# Reshaping a nanobody against a Mytilus receptor-related protein

The target is low-density lipoprotein receptor-related protein 3/10/12 from the mussel Mytilus, possibly only one domain of it. The site spans several strands, a short helix and neighboring loops, mixing hydrophobic and charged side chains.

Target sequence: MLISIRPNTCPVGSTCMSEGETCDGTKDTNGCCGNMFCCTPIPTTTPHEVDCVCKDTCDRDGTDEEYVDINKGCSGNNTCCKPCSSTCGGSFNALMGSFTSPNYPSNYCNNQDCIYNITVEDGNTVLFNFTTIHLDDLNGMNPDFVKVYNAESIAERTFYAEYTGDHHAQIVTVPDNPSSNTVIVYFRSGDTLTNSGFQVTYKIIW

Starting nanobody, 114 residues: QVQLVETGGGLVQPGGSLRLSCTASGFTGDLYEMTWYRQAPGKQRELVAVILGKAGWTNYTDSVRGRFTISRDNTKNMVYLQMNSLKPEDTAVYYCNVNDDDSWGQGTQVTVSS

Predicted complex (target, then binder):
């Protein structure tokens, strides 16, 4: 922590570090005073990070499906291709948090089934803000979607929300359910056509 | 229109096992949500088990957790319910459902009696 009166100007998600400190992530010498630098750490929730394979075209079909990482460059006219993960989703028990579809803001892959479990204590409501939703809905027989459930909604054959296509800033409230301490966000993609996916934040309201 | 055919019910002693099967047809797209419900005489239909997605996220009502297992066979569009350690209170007509469709099959009767 700096004792100086000059504020830290590092980007969100970065912290000022001394020149001798080790940054497990990206260094940027702008934004800190003195001989300090901004460190953007490797995201702690990131699964195993895989290096790009630089190609002119990524494989979008079959068992070796790849996605384009739009945040990484390759030399020449090549594109950063990364393998699609066979696993996705997560478990969340903090009072607030955020998560995305796989690869966001790069396109998610085909044939994904991602379950995001939010654990909720009795008496609490979960408020979601789907800040961005871009899902493929052009295959009307097999659209991509994201749905929000709890045990009560499944039992009653309903949802708190279901989205496909393009949406912004969708607010979803899941009330307390004394029979269930879990809220589920289920993202599913079909076998063709993808988009950039979704981004959501949640908070527990009591 | 979705068609559902449940099979595998029968009479079994307490502590016994049964495996229910459900064949689904007439749906559009993929099967991504499969459920088993049951209805005992004089009671409302209740959820027993759910399986979501190809990765197979499962959940169960408390009274069957640890005894029943839901599973699927994507190549045959079939859903299964393995029922172990059966109790008299498991006696009911069991129904499957897929993709939260409005259609229901005839169900299959499970009777647990000594």
């Amino acid at each position: 922590m700096l004792i100086s009166i000059r504020p830290n100007t590092c980007p969100v998600g970065s912290t000022c570090m001394s020149e001798g400190e080790t940054c497990d992530g990206t260094k940027d010498t702008n934004g800190c005073c003195g001989n300090m630098f901004c460190c953007t750490p490797i995201p702690t929730t990131t699964p195993h990070e895989v290096d790009c394979v630089c190609k002119d075209t990524c494989d979008r079909d079959g068992t070796d499906e790849e996605y384009v990482d739009i945040n990484k460059g390759c030399s020449g006219n090549n594109t950063c291709c990364k393998p699609c993960s066979s696993t996705c989703g997560g478990s969340f028990n903090a009072l607030m948090g955020s998560f995305t579809s796989p690869n966001y803001p790069s396109n998610y892959c085909n044939n994904q089934d991602c379950i995001y479990n939010i654990t909720v204590e009795d008496g609490n409501t979960v408020l979601f803000n789907f800040t961005t939703i871009h899902l493929d809905d052009l295959n009307g027989m097999n659209p991509d979607f994201v749905k929000v459930y709890n045990a009560e909604s499944i039992a009653e054959r309903t949802f708190y929300a279901e989205y496909t296509g393009d949406h912004h800033a969708q607010i979803v409230t899941v009330p307390d359910n004394p029979s269930s301490n879990t809220v589920i966000v289920y993202f599913r993609s079909g076998d063709t056509l993808t988009n950039s996916g979704f981004q959501v934040t949640y908070k527990i309201i009591w | 229109q979705v068609q559902l055919v449940e099979t595998g019910g029968g009479l079994v002693q307490p502590g016994g096992s049964l495996r229910l099967s459900c064949t689904a047809s007439g749906f559009t797209g993929d099967l991504y949500e499969m459920t088993w419900y049951r209805q005992a005489p004089g009671k409302q239909r209740e959820l027993v088990a759910v399986i979501l997605g190809k990765a197979g996220w499962t959940n169960y009502t408390d009274s069957v957790r640890g005894r029943f297992t839901i599973s699927r066979d994507n190549t045959k569009n079939m859903v299964y319910l393995q029922m172990n350690s059966l109790k008299p209170e498991d006696t009911a007509v069991y129904y499957c459902n897929v993709n939260d469709d409005d259609s229901w099959g005839q169900g299959t009767q499970v009777t647990v009696s000594s």

Numbering runs sequentially along each chain, without an antibody scheme. The binder residues discussed run up to 104, and the target residues from 111 upward. Every structure and every effect on binding here comes from computation rather than experiment.

The binder's CDR1 faces target Met141, Phe145, Lys147 and Arg188, while CDR2 lies over Asp113, Ile115 and Tyr186. CDR3 and the framework meet Ile154, Ala155 and Arg157. Each round modifies the current lead, initially the starting nanobody.

## CDR1 and CDR2 against the strands

Round 1 tries Gly53Phe in CDR2, where the glycine grazes target Asp113 and Tyr186. Predicted affinity stands far below that of the current lead. The variant has no reliable docked position, perhaps because this spot lacks room for a ring or needs glycine's backbone freedom.

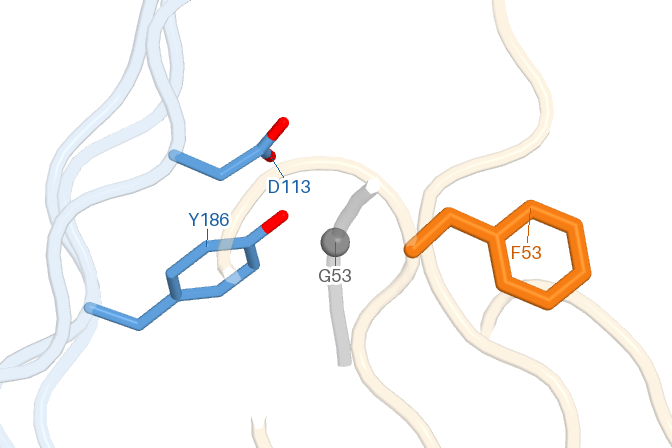
Gly53Phe, laid onto the earlier design's pose near target Asp113 and Tyr186, with the old side chain gray, the new one orange and target residues blue. Dashes in these pictures mark polar contacts in a single prediction; the description keeps to bonds found in a majority of the models.

Round 2 tests Asp30Glu + Ala55Pro. Binder Asp30 forms a salt bridge with target Arg188, and Ala55 brushes Asp113. The variant is predicted to bind less avidly than the current lead. Glu30 keeps the bridge but approaches the like-charged Asp191, while Pro55 makes no lasting contact. Charge repulsion or a stiffened loop could be responsible.

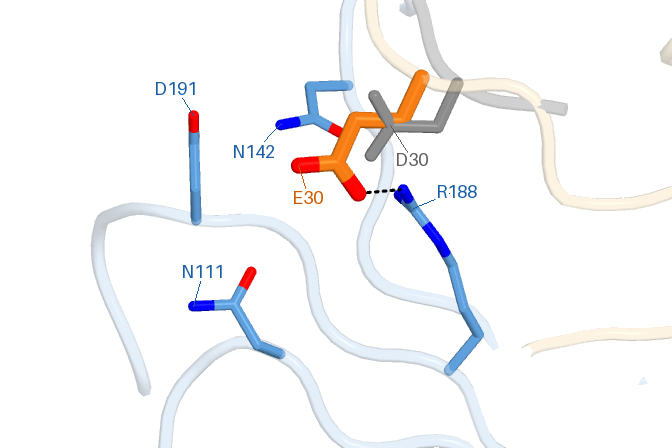
Asp30Glu near target Asn142, Arg188 and Asp191.

Round 3 combines Asp30Asn + Tyr32Glu + Lys54Gln. Asp30 pairs with target Arg188, Tyr32 rests on Phe145 and Arg188, and the backbone of Lys54 hydrogen-bonds to Asp113. The replacements render the binder far less potent in the prediction. No dependable complex emerges. Losing the charge at 30 may matter, but no replacement is tested alone.

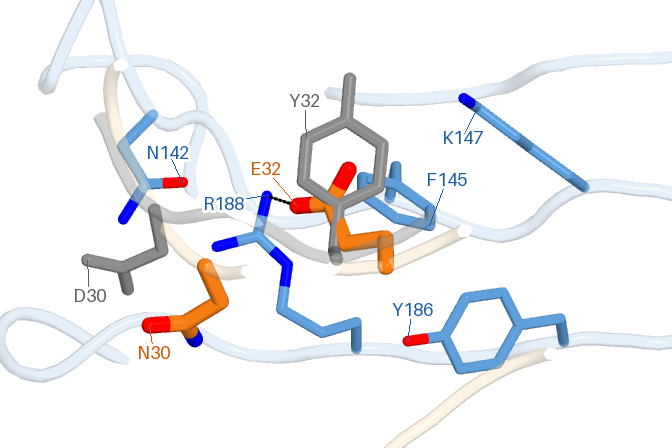
Tyr32Glu and Asp30Asn near target Phe145, Lys147 and Arg188.

Round 4 brings Gly53Trp + Trp57Met. Gly53 skims target Asp113 and Tyr186, while Trp57 covers Ile115 and Ile184. With both applied, modelled binding is much reduced. The binder's placement becomes uncertain, plausibly through crowding at 53, loss of the broad ring at 57, or both.

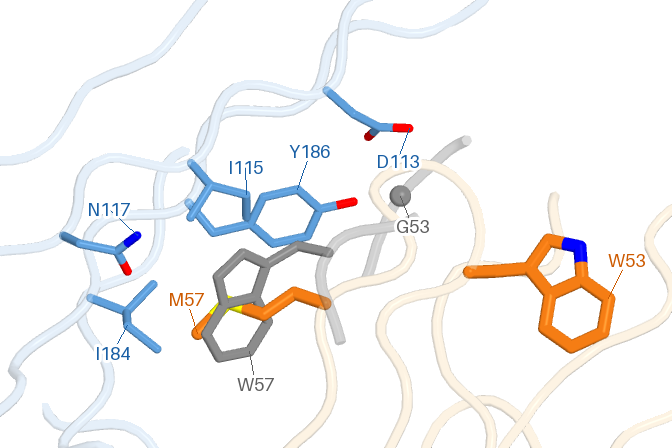
Trp57Met and Gly53Trp near target Ile115, Ile184 and Tyr186.

Round 5 pairs Thr28Gly + Tyr32Trp in CDR1. Thr28 leans on target Met141, and Tyr32 on Phe145 and Arg188. This variant is expected to bind more tightly than the current lead, and it takes over. Gly28 scarcely reaches Met141, but Trp32 adds Pro143 and Tyr186 to its contacts, and the backbone of Asp30 bonds to Asn142. The loop may sit better as a whole, though neither replacement can be credited alone.

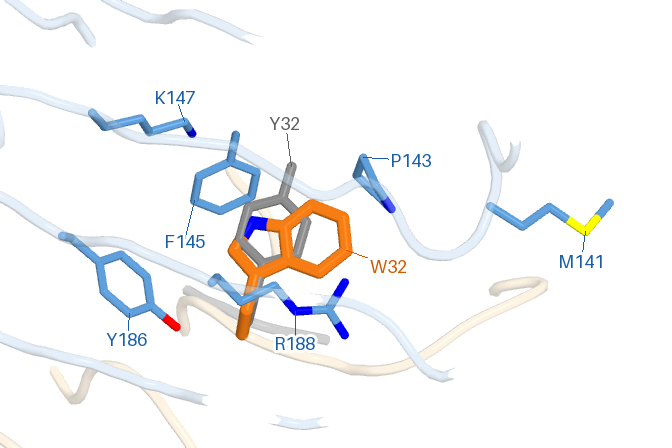
Tyr32Trp near target Pro143, Phe145, Tyr186 and Arg188.

Round 6 tries Leu52Asp + Gly53Phe. Leu52 lies against target Ile115 and Tyr149, with Gly53 at the edge of Asp113 and Tyr186. The computed result is much weaker binding. No pose can be trusted. Phe53 was already harmful alone, so the cost of an acid at this hydrophobic contact remains unknown.

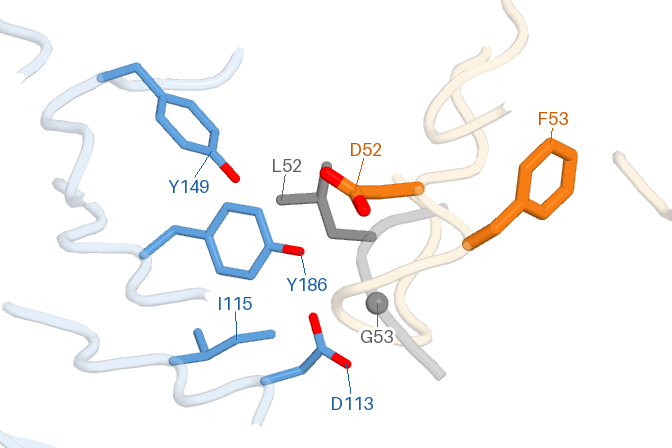
Leu52Asp and Gly53Phe near target Ile115, Tyr149 and Tyr186.

## Across the site, from Met141 to Arg157

Round 7 introduces Gly28Val + Gly29Gln + Asp100Asn. Both glycines lightly touch target Met141, Gly29 also meets Asn142, and Asp100 in CDR3 forms a salt bridge with Arg157. Predicted affinity stands above that of the current lead, so all three carry forward. Val28 nestles against Met141 and Gln29 bonds to its backbone, while Asn100 hydrogen-bonds to both the backbone and side chain of Arg157. Together, these contacts seem to outweigh the lost bridge.

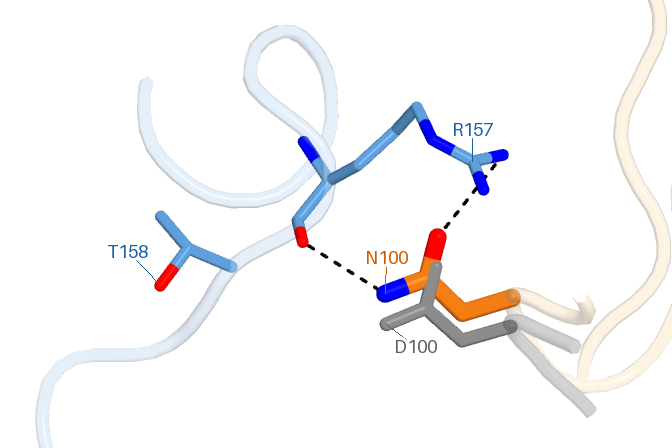
Asp100Asn beside target Arg157 and Thr158.

Round 8 tests Glu33Lys + Lys54Tyr. Glu33 hydrogen-bonds to target Tyr149, and Lys54 just reaches Asp113. The variant is predicted to bind far less avidly than the current lead. Lys33 turns to the backbone of Ile154 and Glu156, and Tyr54 meets Arg188 and Asp113. Meanwhile, binder Trp32 leaves Arg188 and framework Leu47 leaves Ile154. Reversing a charge near target Lys147 may unsettle the interface.

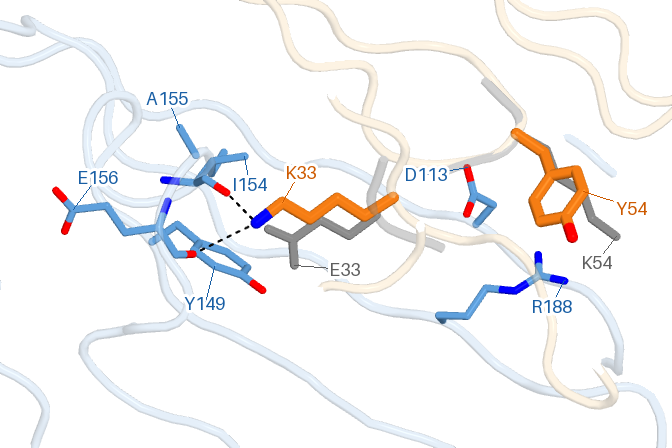
Glu33Lys and Lys54Tyr near target Tyr149, Ile154, Glu156 and Arg188.

Round 9 applies Asp30Ser + Gly53Lys. Asp30 engages target Asn142 and Arg188, and Gly53 borders Asp113 and Tyr186. In the model, the pair renders the binder much less potent. Docking is unresolved. Serine cannot form the salt bridge, and lysine may crowd position 53.

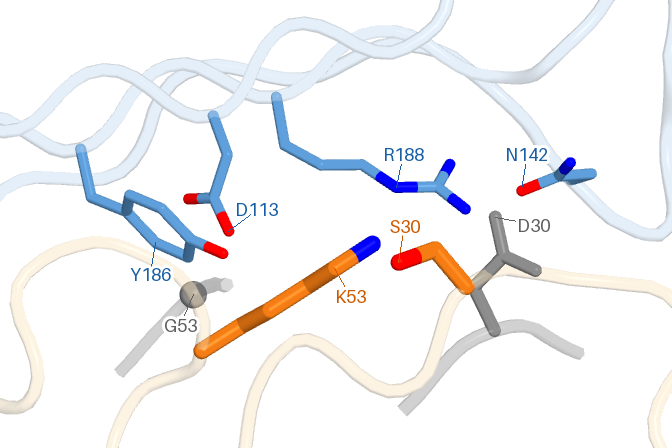
Asp30Ser and Gly53Lys near target Asp113, Asn142 and Arg188.

Round 10 combines Trp32Tyr + Lys54Ile + Asn100Asp. Trp32 spans target Pro143, Phe145, Tyr186 and Arg188, Lys54 grazes Asp113, and Asn100 bonds to Arg157. With these applied, predicted binding is sharply reduced. Tyr32 trades Pro143 for Lys147, and the backbone of Ile54 bonds to Asp113. Asp100 holds no stable contact and Leu52 slips off Ile115, losses that may explain the drop.

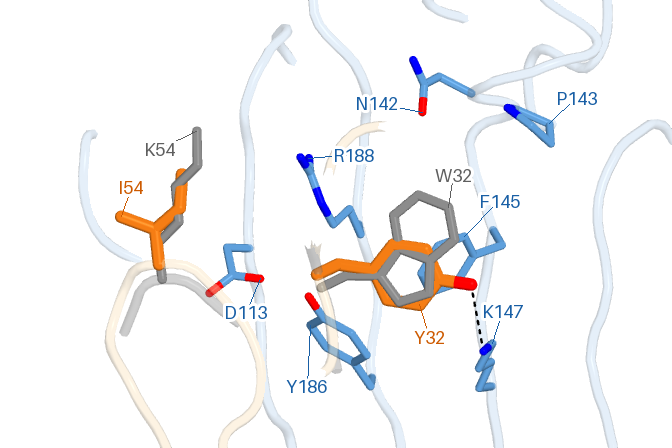
Trp32Tyr and Lys54Ile near target Asp113, Phe145, Lys147 and Arg188.

Round 11 tries Lys54Ser + Trp57Val + Asp102Glu. Lys54 brushes target Asp113, Trp57 covers Ile115 and Ile184 while bonding to Asn117, and Asp102 pairs with Arg157. Far weaker binding is expected than with the current lead. The complex cannot be placed reliably. Valine's small size is a plausible cause, though not an isolated one.

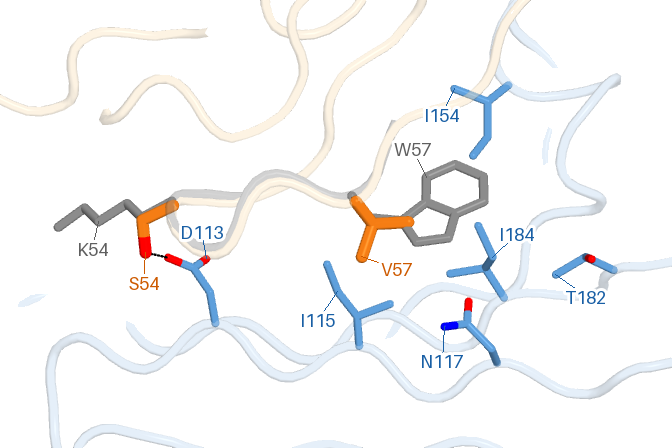
Trp57Val and Lys54Ser near target Asp113, Ile115, Asn117 and Ile184.

Round 12 tests Gly53His + Asn100Leu + Asp102Thr. Gly53 sits by target Asp113 and Tyr186, while Asn100 and Asp102 both hold Arg157. Computed binding is much weaker. No convincing arrangement results, which could reflect bulk at 53 or the loss of polar partners for the arginine.

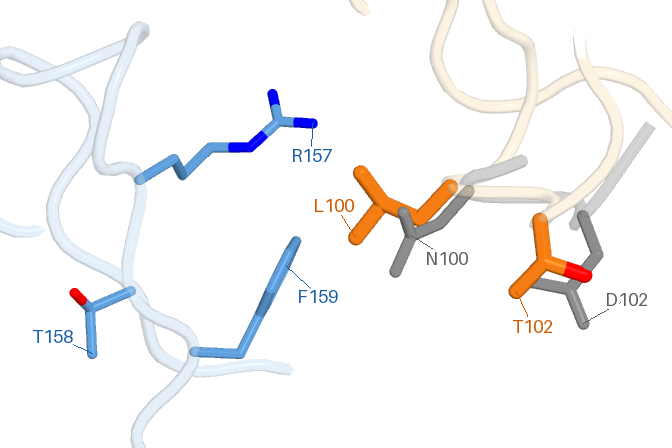
Asn100Leu and Asp102Thr near target Arg157, Thr158 and Phe159.

## The faces around Ile115 and Arg188

Round 13 makes the single replacement Trp57His, at the ring that contacts target Ile115, Ile184 and Asn117. Predicted affinity stands below that of the current lead. His57 retains only Ile115, suggesting that tryptophan's reach is needed to cover both isoleucines and make the hydrogen bond.

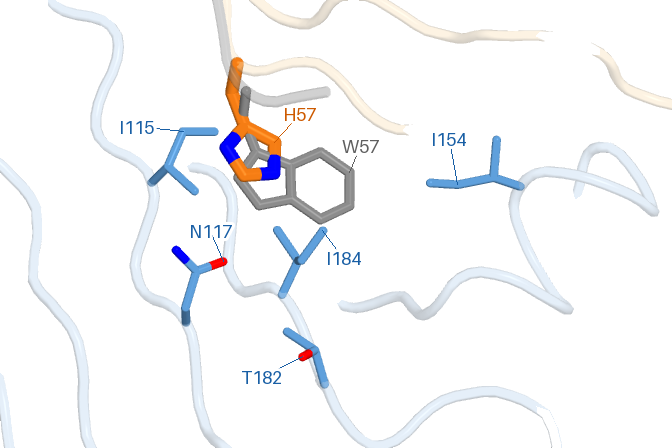
Trp57His near target Ile115, Asn117 and Ile184.

Round 14 tries Trp32Asp, where the ring lies across target Pro143, Phe145, Tyr186 and Arg188. The variant is predicted to bind more avidly than the current lead, and replaces it. Asp32 still touches Phe145 and Tyr186 and forms a salt bridge with Arg188. Binder Glu33 regains a bridge to Lys147, although Gln29 and Asn100 lose hydrogen bonds. A compact acid appears to suit this basic patch better than a large ring. Glu32 in round 3 was longer and came with other replacements, so it is no direct comparison.

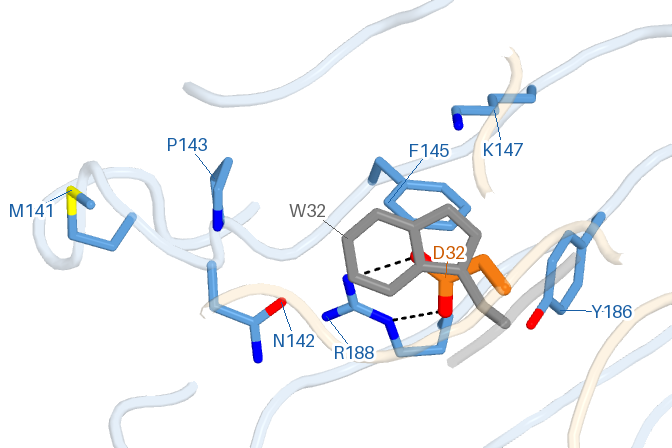
Trp32Asp near target Phe145, Lys147, Tyr186 and Arg188.

Round 15 tests Gln29Gly, where the glutamine now rests on target Asn142. This is predicted to render the binder more potent, and the variant becomes the current lead. Gly29 hardly meets Asn142, and Asp30 loses its backbone bond there, while Ala55 gains contact and a backbone bond with Asp113. Local contacts do not explain the gain, but a more flexible CDR1 might let CDR2 settle closer.

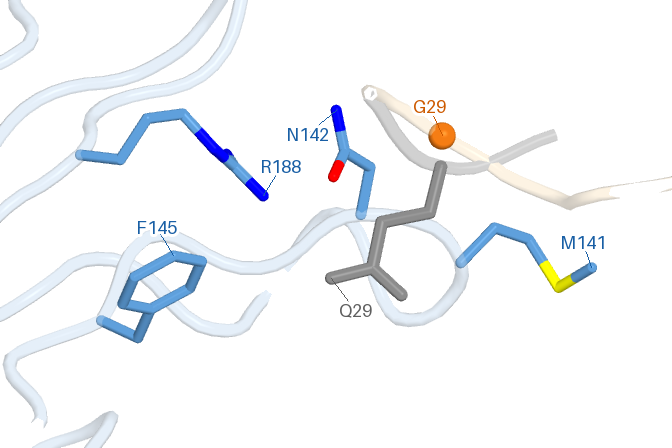
Gln29Gly near target Met141 and Asn142.

Round 16 pairs Leu52Trp + Asp101Gln. Leu52 contacts target Ile115 and Tyr149, and the backbone of Asp101 bonds to Arg157. With both applied, modelled binding is greatly reduced. No well-defined pose remains. Tryptophan may overfill the leucine's space, or the loss of another acid near Arg157 may count.

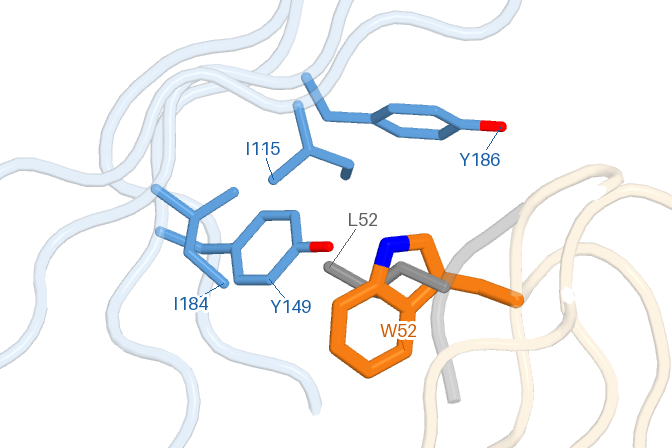
Leu52Trp near target Ile115, Tyr149 and Tyr186.

Round 17 tries Ala55Phe, where the alanine nestles against target Asp113 and bonds to it through the backbone. This variant is expected to bind more weakly than the current lead. Phe55 still touches Asp113 but loses the hydrogen bond, probably because the ring hinders a close approach.

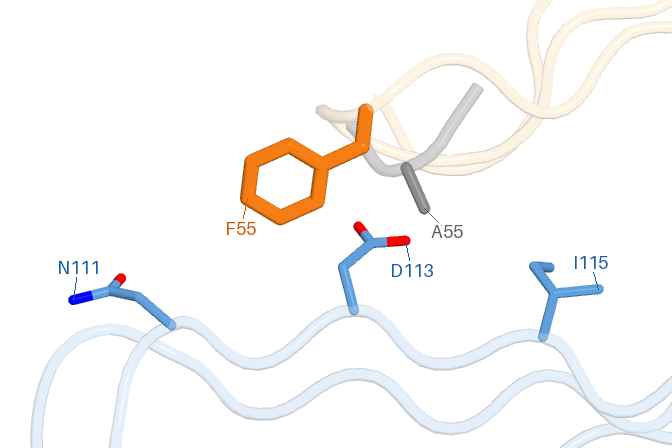
Ala55Phe near target Asn111, Asp113 and Ile115.

Round 18 combines Gly29Gln + Asp30Ser + Gly53Ile. Gly29 skims target Asn142, Asp30 bonds to Asn142 and Arg188, and Gly53 grazes Asp113 and Tyr186. The computation gives far weaker binding. The docking is again unreliable. Undoing round 15, removing a salt bridge and filling position 53 could all contribute.

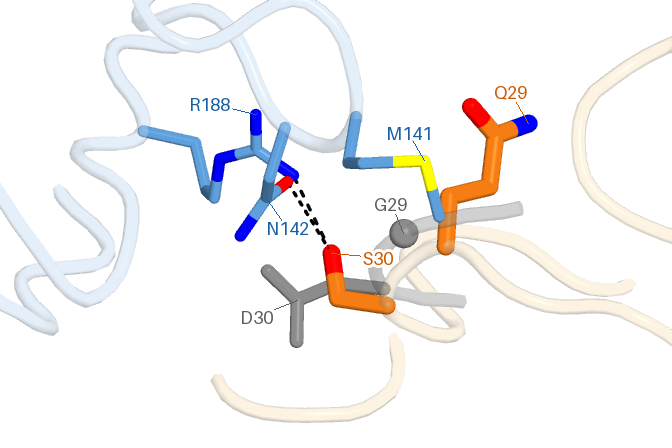
Asp30Ser and Gly29Gln near target Met141, Asn142 and Arg188.

## What the target wants from a binder

The best design is the lead from round 15, which differs from the start by Thr28Val + Tyr32Asp + Asp100Asn. Its interface is modelled with confidence, and its predicted binding is far stronger than that of the starting nanobody.

Final sequence: QVQLVETGGGLVQPGGSLRLSCTASGFVGDLDEMTWYRQAPGKQRELVAVILGKAGWTNYTDSVRGRFTISRDNTKNMVYLQMNSLKPEDTAVYYCNVNNDDSWGQGTQVTVSS

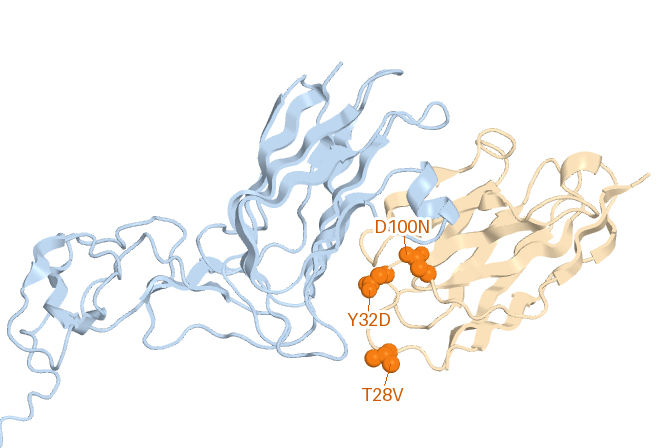
The whole final complex, with the target pale blue, the binder pale orange and the side chains that differ from the start as orange spheres.

The predictions favor an acidic CDR1, with Asp30 and Asp32 pairing with target Arg188, and Glu33 with Lys147 and Tyr149. Beside them, Val28 offers a small hydrophobic contact to Met141, and glycine is preferred at 29.

In CDR2, they favor Leu52 and the broad ring of Trp57 over the hydrophobic patch around target Ile115. Gly53 and Ala55 stay small, and the backbone at 54 and 55 bonds to Asp113.

Target Arg157 is held by the backbone of Asn100 and Asp101 and by a salt bridge from Asp102, although none of these was varied alone. Binder Tyr37, Leu47, Val50 and Trp104 support the contact around Ile154 and Arg157 and were never replaced.

The predictions argue most directly against bulk at 53 or 55 and a smaller ring at 57. Removing the acid at 30, reversing the charge at 33 and replacing Leu52 also look unfavorable, though that evidence comes only from combined replacements.